Side-chain swaps in an antibody Fv against a DUF3124 protein

The target, a DUF3124 domain-containing protein from Flavobacteriaceae: MAKGQSYLSVYSEIYSITEHRTINLTVTVSLRNVSTLHNIYLFKANYYNTKGDLIRTYFDEPISLKPLETIEIVIDEKDDHGGSGANFVFDWALSNNDHEPFFEAVMISTSGQQGISFTTQGIKL

The starting Fv, heavy (HC) and light (LC) variable domains: VH: EVQLVQSGAEVKKPGESLRISCKGSGYSSKDGSVTWVRQMPGKGLEWMGRINPDVGYTNYSPSFQGHVTISADKSISTAYLQWSSLKASDTAMYYCARTHFLKQRALDYWGQGTLVTVSS VL: DIQMTQSPSSLSASVGDRVTITCRASQSIKLDLNWYQQKPGKAPKLLIYAASSLQSGVPSRFSGSGSGTDFTLTISSLQPEDFATYYCQQRYTSDSITFGQGTKVEIK

Structure prediction before any mutation:
């Protein structure tokens, strides 16, 4: 098996107007097998705050994703423990020389006059 | 809806073997693994171990390592807890529960329990 | 191994009272603490995960707080159906799950 690690930036909050004001965000993290043919394996998902402190391990045992399967992690709007510079690190493996997993976060807020939405994409480390 | 349905109560004698089951439905094995918990009469909850049926990964509490076997049959979504030789001290209620990866590995759905009575 | 100590071991309270149960870890477990309710003759039920997150379908009178080593479960207005034993549970590392010894709440 070929092993790899990916990083994904996440915002549990974002600065709005001033450096003293933030808006909390709902975060949806998708962990995707983009192979049409083969399973992939995810071993660990760790969530770190803006200071780089580990605040949550979502899983640390192997799980498999079928071709084109997605699993999701949701961070509630009220959960601002990650801050504006939050981080996910994922450990994964491929059973063959195929497509590597794709990690994406969608951050949204529906507070105020106009909603906010934006995405981040993972990078391989 | 997530459901965990356990096999029925058992009355056994010391030295006999036993396998009890936990059939899951309404969820993907990728969302969590199956955890076994013992509750002795009048006592609290004790973690025994867990299995991820999708990949065959198992993990045992040190207190139960070598005393029980945890296994699964992925094709029928069923986890098992097994003794090769029961003791009277194995008399307890046994629960299966889903270990949710995404909720601090919480046990968010529980089976109804299987009462195992081991007496001479 | 991380030991979890609950306090008190039992308590009696009247309907409408505010009830507080504490759980202390032998070392920091950050936010990796869950709370369960078990009624007599029934399987446990998850109430709170990640120290303060309310499980779906759990009444809002239940709340959790704390981080590190000291955690609290609060019932803001005790109801007759809240007669039960409450357990905290940690899973800070992949290889360890420990429950507190339980707190029995009796309605008087």
């Amino acid at each position: 098996m070929a092993k790899g690690q990916s990083y994904l930036s996440v915002y549990s909050e974002i600065y709005s107007i001033t450096e003293h004001r933030t808006i909390n965000l709902t975060v949806t993290v998708s962990l995707r097998n983009v192979s049409t043919l083969h399973n992939i394996y995810l071993f660990k998902a760790n969530y770190y705050n803006t200071k780089g402190d580990l605040i949550r391990t979502y899983f640390d045992e192997p799980i498999s994703l079928k071709p084109l399967e997605t699993i999701e992690i949701v961070i509630d709007e009220k959960d601002d423990h990650g801050g504006s510079g939050a981080n996910f690190v994922f450990d994964w493996a491929l059973s063959n020389n195929d497509h590597e997993p794709f990690f994406e976060a969608v951050m949204i807020s529906t507070s105020g006059q106009q909603g906010i939405s934006f995405t981040t994409q993972g990078i391989k480390l | 809806e997530v459901q965990l349905v356990q096999s029925g109560a058992e009355v056994k004698k010391p030295g006999e073997s036993l396998r009890i089951s936990c059939k899951g439905s309404g969820y993907s094995s990728k969302d969590g693994s199956v955890t076994w918990v013992r509750q002795m009469p009048g006592k609290g909850l004790e973690w025994m171990g867990r299995i991820n049926p999708d990949v065959g990964y198992t993990n045992y509490s040190p207190s139960f390592q070598g005393h029980v076997t945890i296994s699964a049959d992925k094709s029928i979504s069923t986890a098992y807890l097994q003794w090769s030789s029961l003791k009277a001290s194995d008399t307890a209620m046994y629960y299966c529960a889903r270990t949710h990866f995404l909720k601090q590995r919480a046990l968010d759905y529980w089976g109804q329990g299987t009462l195992v009575t081991v007496s001479s | 191994d991380i030991q979890m100590t609950q306090s008190p071991s039992s308590l009696s309270a009247s309907v409408g009272d505010r009830v507080t149960i504490t759980c202390r870890a032998s070392q920091s477990i950050k936010l990796d603490l869950n709370w369960y309710q078990q009624k007599p003759g029934k399987a446990p039920k998850l109430l709170i995960y990640a120290a303060s997150s309310l499980q779906s379908g759990v009444p809002s009178r239940f709340s959790g707080s704390g981080s590190g080593t000291d955690f609290t479960l609060t019932i803001s207005s005790l109801q007759p159906e809240d007669f039960a034993t409450y357990y905290c549970q940690q899973r800070y590392t992949s290889d360890s799950i420990t429950f507190g010894q339980g707190t029995k709440v009796e309605i008087k």

The site centred on a target loop, Asp60, Glu61 and Pro62, with neighbouring strands supplying Arg56, Thr57, Ile63, Ser64, Glu69 and Ile73. The heavy chain made most of the starting contacts, while the light chain reached Asp60. Numbering is sequential along each chain; binder residues are marked HC or LC, and unmarked ones are the target's.

All structures, and every verdict on whether binding rose, fell or held, were computed rather than measured. Each design was compared with the template, the best design up to that point.

1. Predicted affinity after swapping lysine 30 to arginine in both HC and LC turned out about the same. HC Arg30 kept the lysine's salt bridge to Glu69 and added some packing there. LC Lys30 had only grazed Leu54, whereas LC Arg30 lay against Leu54 and Ile55 and hydrogen-bonded to Thr57. The extra contacts brought no evident benefit, and the template stayed.

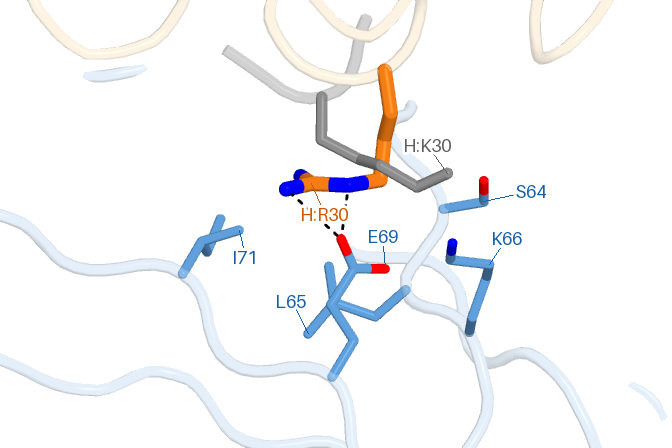
HC lysine 30 to arginine beside Glu69 and Ile71, with the old side chain gray, the new one orange and target residues blue. Throughout, dashed lines are the polar contacts of just the one model drawn; only those that persist from model to model count as bonds in the text.

2. HC tyrosine 57 to methionine, with LC threonine 93 to serine, likely disfavored complex formation. HC Tyr57 had rested on Glu61 and Pro62, and LC Thr93 had brushed Asp60. The variant could not be placed reliably and was dropped. Aromatic rings pack well on proline, so losing one may have hurt, but the swaps were not tested separately.

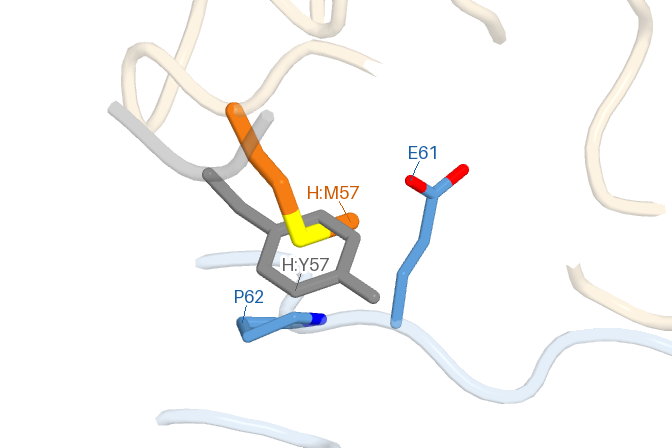
HC tyrosine 57 to methionine, shown with Glu61 and Pro62.

3. After HC lysine 30 to arginine, HC phenylalanine 101 to tryptophan and LC serine 94 to arginine, the binder was predicted to lose affinity. The original residues had, respectively, paired with Glu69, packed on Glu61 and Ile63, and hydrogen-bonded to Asp60. No dependable model of the new complex emerged to show which swap was responsible, and none was kept.

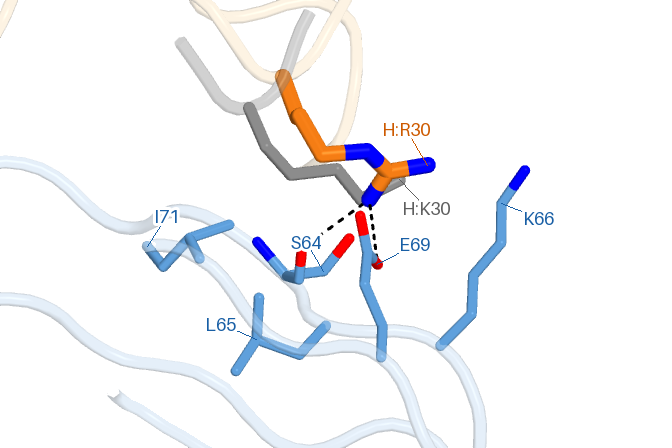
HC lysine 30 to arginine, shown with Ser64, Lys66, Glu69 and Ile71.

4. The computed outcome of HC serine 33 to tryptophan and HC glutamine 104 to histidine was a loss in target engagement. HC Ser33 had hydrogen-bonded to Glu61, and HC Gln104 had leaned on Arg56. An indole may have been too large for the serine's place, though the variant's position was too uncertain to tell. The starting design remained the template.

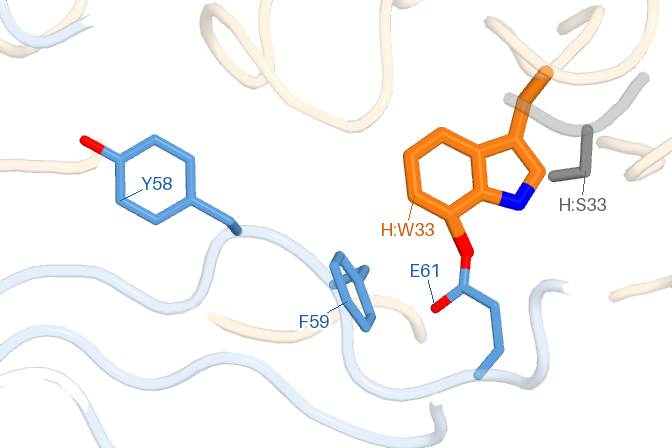
HC serine 33 to tryptophan, shown with Tyr58, Phe59 and Glu61.

5. With HC arginine 105 to tyrosine, LC lysine 30 to arginine and LC serine 94 to arginine, predicted affinity came out higher. HC Arg105 had hydrogen-bonded to the Thr57 backbone; the tyrosine instead packed on Phe59 and Glu61 and hydrogen-bonded to Glu61, suiting a patch both aromatic and polar. LC Arg30 settled on Leu54 and Ile55, and LC Arg94 lay along Asp60, bonding to its backbone where the serine had also bonded. Elsewhere, HC Asn52 gained a hydrogen bond to Glu61, while HC Tyr57 left Pro62 and HC Phe101 left Glu61. The three swaps shared the credit and entered the template together.

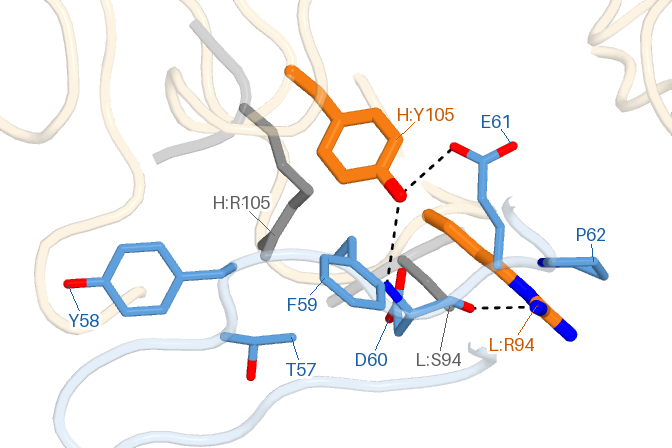
HC arginine 105 to tyrosine and LC serine 94 to arginine, along the stretch from Thr57 to Pro62.

6. HC tyrosine 105 to lysine was predicted to disfavor the complex. The lysine formed a salt bridge with Asp60 but gave up the ring's contacts with Phe59 and Glu61, and LC Arg94 lost its bond to the Asp60 backbone. An exposed ion pair was apparently poor compensation for aromatic packing, so the tyrosine stayed.

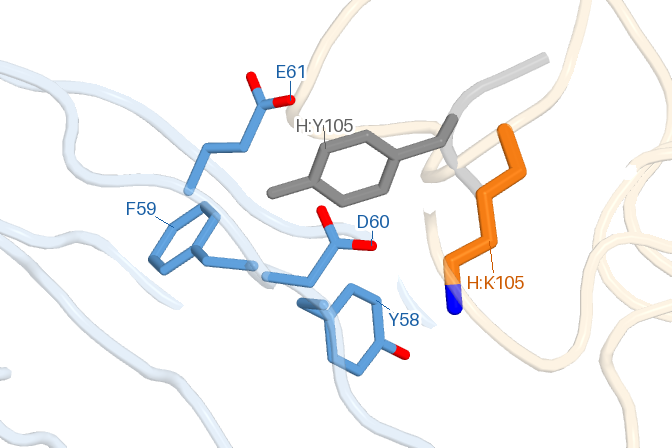
HC tyrosine 105 to lysine, shown with Phe59, Asp60 and Glu61.

7. Following HC valine 55 to aspartate, HC tyrosine 105 to histidine and LC arginine 94 to asparagine, the binder showed a large predicted loss against the template. The replaced residues had touched Pro62, Phe59, Glu61 and Asp60, and no credible arrangement was found without them. Adding a carboxylate and removing a positive charge near an acidic loop could both have contributed. The design was set aside.

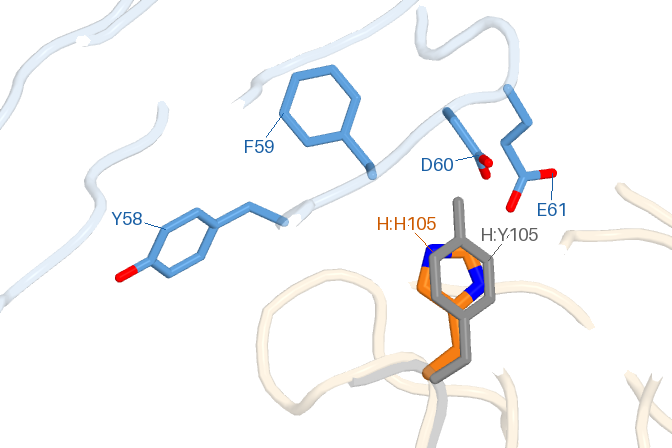
HC tyrosine 105 to histidine near Phe59 and Glu61, with the variant laid onto the earlier design's pose.

8. For HC lysine 30 to arginine with LC leucine 31 to isoleucine, the computed outcome was an improvement. HC Arg30 gave up the lysine's bond to the Ser64 backbone but kept the Glu69 salt bridge and spread onto Ile63 and Ile71. LC Ile31 packed on Arg56, which the leucine had scarcely reached, and HC Gln104 gained a bond to the Thr57 backbone. Both swaps joined the template, their separate shares unknown.

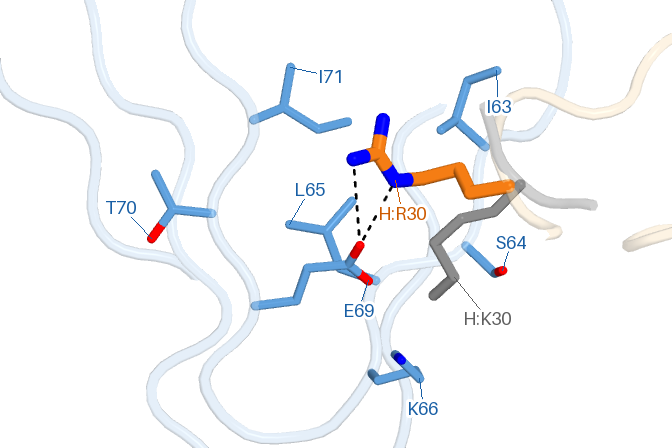
HC lysine 30 to arginine, shown with Ile63, Ser64, Glu69 and Ile71.

9. Modelled affinity after HC arginine 30 to lysine, HC tyrosine 105 to glycine and LC arginine 94 to threonine turned out far lower. HC Lys30 lost the Glu69 salt bridge and the Ile63 contact, and HC Gly105 had no side chain to cover Phe59 and Glu61. LC Thr94 still held the Asp60 backbone, so the heavy-chain swaps seemed the likelier causes. The template was unchanged.

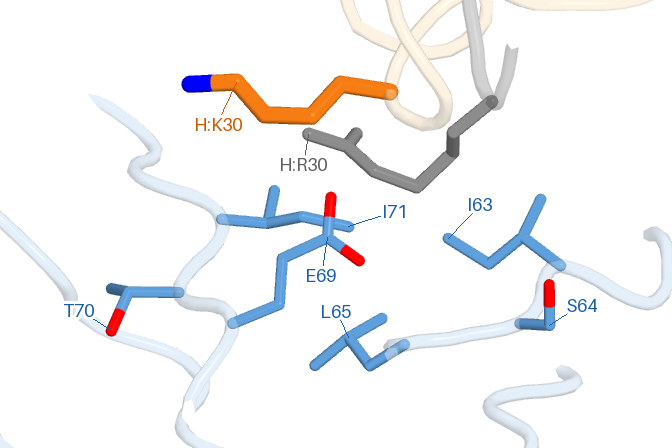
HC arginine 30 to lysine, shown with Ile63, Glu69 and Ile71.

10. HC phenylalanine 101 to isoleucine, HC lysine 103 to leucine and LC arginine 91 to proline likely left complex formation much as it was. HC Ile101 stayed on Phe59 but traded Ile63 and Ile71 for Glu61, and HC Leu103 was as marginal to Arg56 as the lysine. LC Pro91 forfeited a salt bridge to Asp60, but LC Arg94 formed one instead, perhaps compensating. The swaps were not carried forward.

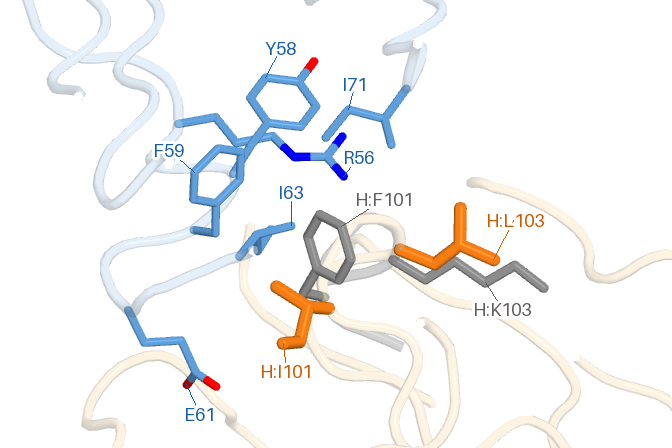
HC phenylalanine 101 to isoleucine and HC lysine 103 to leucine, shown with Arg56, Phe59, Glu61, Ile63 and Ile71.

11. After HC phenylalanine 101 to tryptophan alone, the binder was expected to have less affinity than the template. The indole kept Phe59, Ile63 and Ile71 and reached Tyr58 and Ile73 as well, but HC Arg30 and HC Leu102 both came off Ile71. The larger ring seemed to gain its contacts at its neighbours' expense, and the phenylalanine was retained.

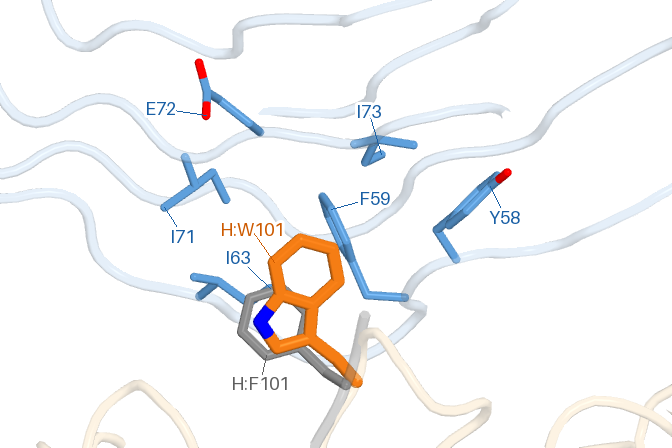
HC phenylalanine 101 to tryptophan, among Tyr58, Phe59, Ile63, Ile71 and Ile73.

12. The predicted result of HC valine 55 to tryptophan was a loss in engagement. The tryptophan packed on Tyr41 and Pro62 as the valine had, adding a bond to the Pro62 backbone. However, HC Asp54 lost its hydrogen bond to Ser64, and HC Arg30 its packing on Glu69 and Ile71. Bulk probably disturbed the surrounding fit, and the valine stayed.

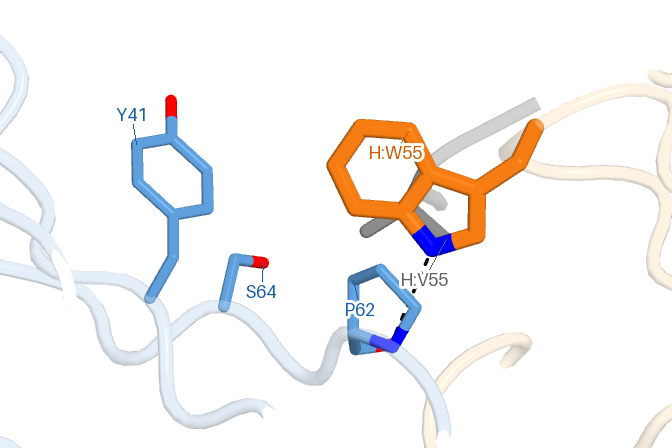
HC valine 55 to tryptophan, shown with Tyr41, Pro62 and Ser64.

13. Computed affinity following HC arginine 50 to glycine came out higher. The swap removed a salt bridge to Glu61, and the glycine made no lasting contact. Yet HC Val55 gained Ile63 and Ser64, and HC Tyr105 bonded to the Asp60 backbone, although HC Leu102 left Ile71 and Ile73. Removing the long side chain may have let the target loop seat better. This design became the template.

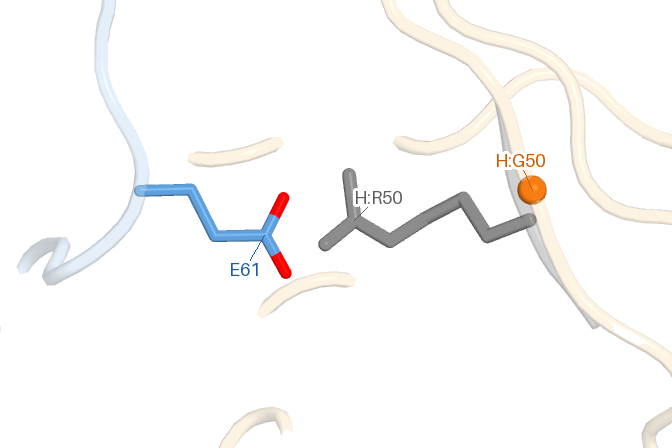
HC arginine 50 to glycine, shown with Glu61.

14. HC tyrosine 105 to lysine, in this new setting, was predicted to disfavor the complex strongly. The lysine paired with Glu61 but lost the tyrosine's packing on Phe59 and its bonds to the Asp60 and Glu61 backbone. HC Leu102 picked up Phe59 and Ile73, while LC Arg94 again lost its backbone bond. Charge once more seemed unable to replace the ring, which was kept.

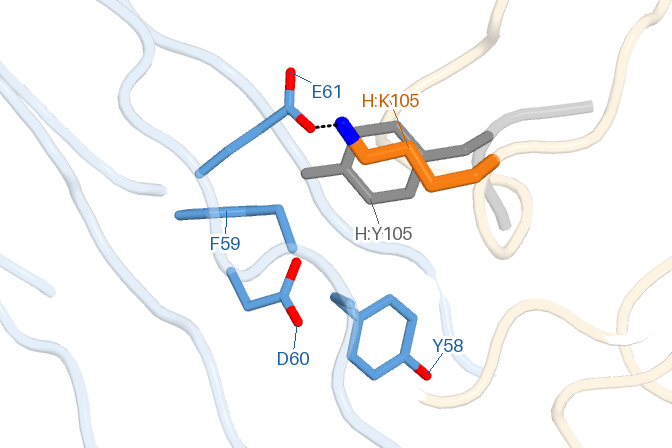
HC tyrosine 105 to lysine, shown with Tyr58, Phe59, Asp60 and Glu61.

15. After LC arginine 91 to tyrosine, the binder showed a large predicted loss in affinity. LC Arg91 had formed salt bridges with Asp60 and Glu61, and the variant could not be positioned with any certainty. Proline had been tolerated in design 10, alongside other swaps and with HC Arg50 present, so the ring's bulk or a greater reliance on this charge might explain the difference. The swap was discarded.

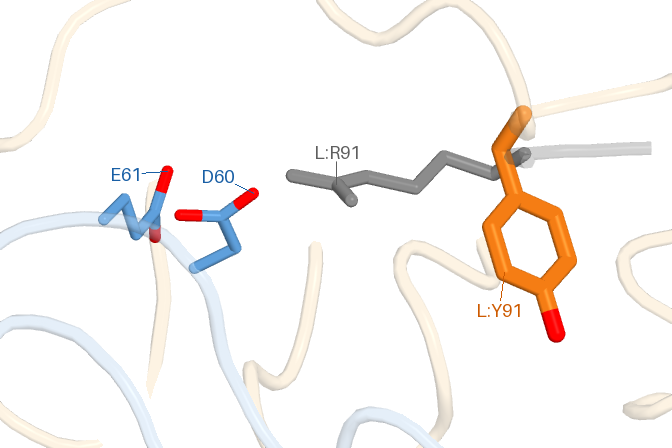
LC arginine 91 to tyrosine, shown with Asp60 and Glu61.

Design 13 was the best overall, with a confidently modelled interface and predicted binding far better than the start. It carried HC Arg30, HC Gly50, HC Tyr105, LC Arg30, LC Ile31 and LC Arg94.

Its sequence: VH: EVQLVQSGAEVKKPGESLRISCKGSGYSSRDGSVTWVRQMPGKGLEWMGGINPDVGYTNYSPSFQGHVTISADKSISTAYLQWSSLKASDTAMYYCARTHFLKQYALDYWGQGTLVTVSS VL: DIQMTQSPSSLSASVGDRVTITCRASQSIRIDLNWYQQKPGKAPKLLIYAASSLQSGVPSRFSGSGSGTDFTLTISSLQPEDFATYYCQQRYTRDSITFGQGTKVEIK

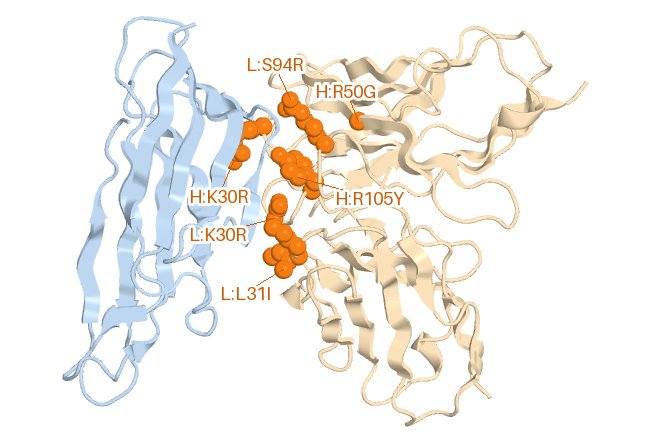
The whole final complex, with the target pale blue, the binder pale orange and side chains that differ from the start as orange spheres.

For this target, the predictions favored tyrosine at HC 105, covering Phe59 and bonding to the loop backbone, with arginines at LC 91 and LC 94 facing Asp60 and Glu61 and glycine at HC 50. They favored moderately sized hydrophobic side chains next door: HC Phe101 on Phe59, Ile63 and Ile71, and HC Val55 on Tyr41 and Pro62. HC Tyr57 lay on the loop, while HC Asn52, HC Asp54 and HC Gln104 supplied hydrogen bonds. At the edges, HC Arg30 paired with Glu69, and LC Arg30 and LC Ile31 covered Leu54 to Arg56, though these were only adopted in combinations.

The predictions argued against tryptophan at HC 55 or HC 101, lysine at HC 105 and tyrosine at LC 91. Acidic as the loop was, they favored a good fit around it over simply adding salt bridges or bulk.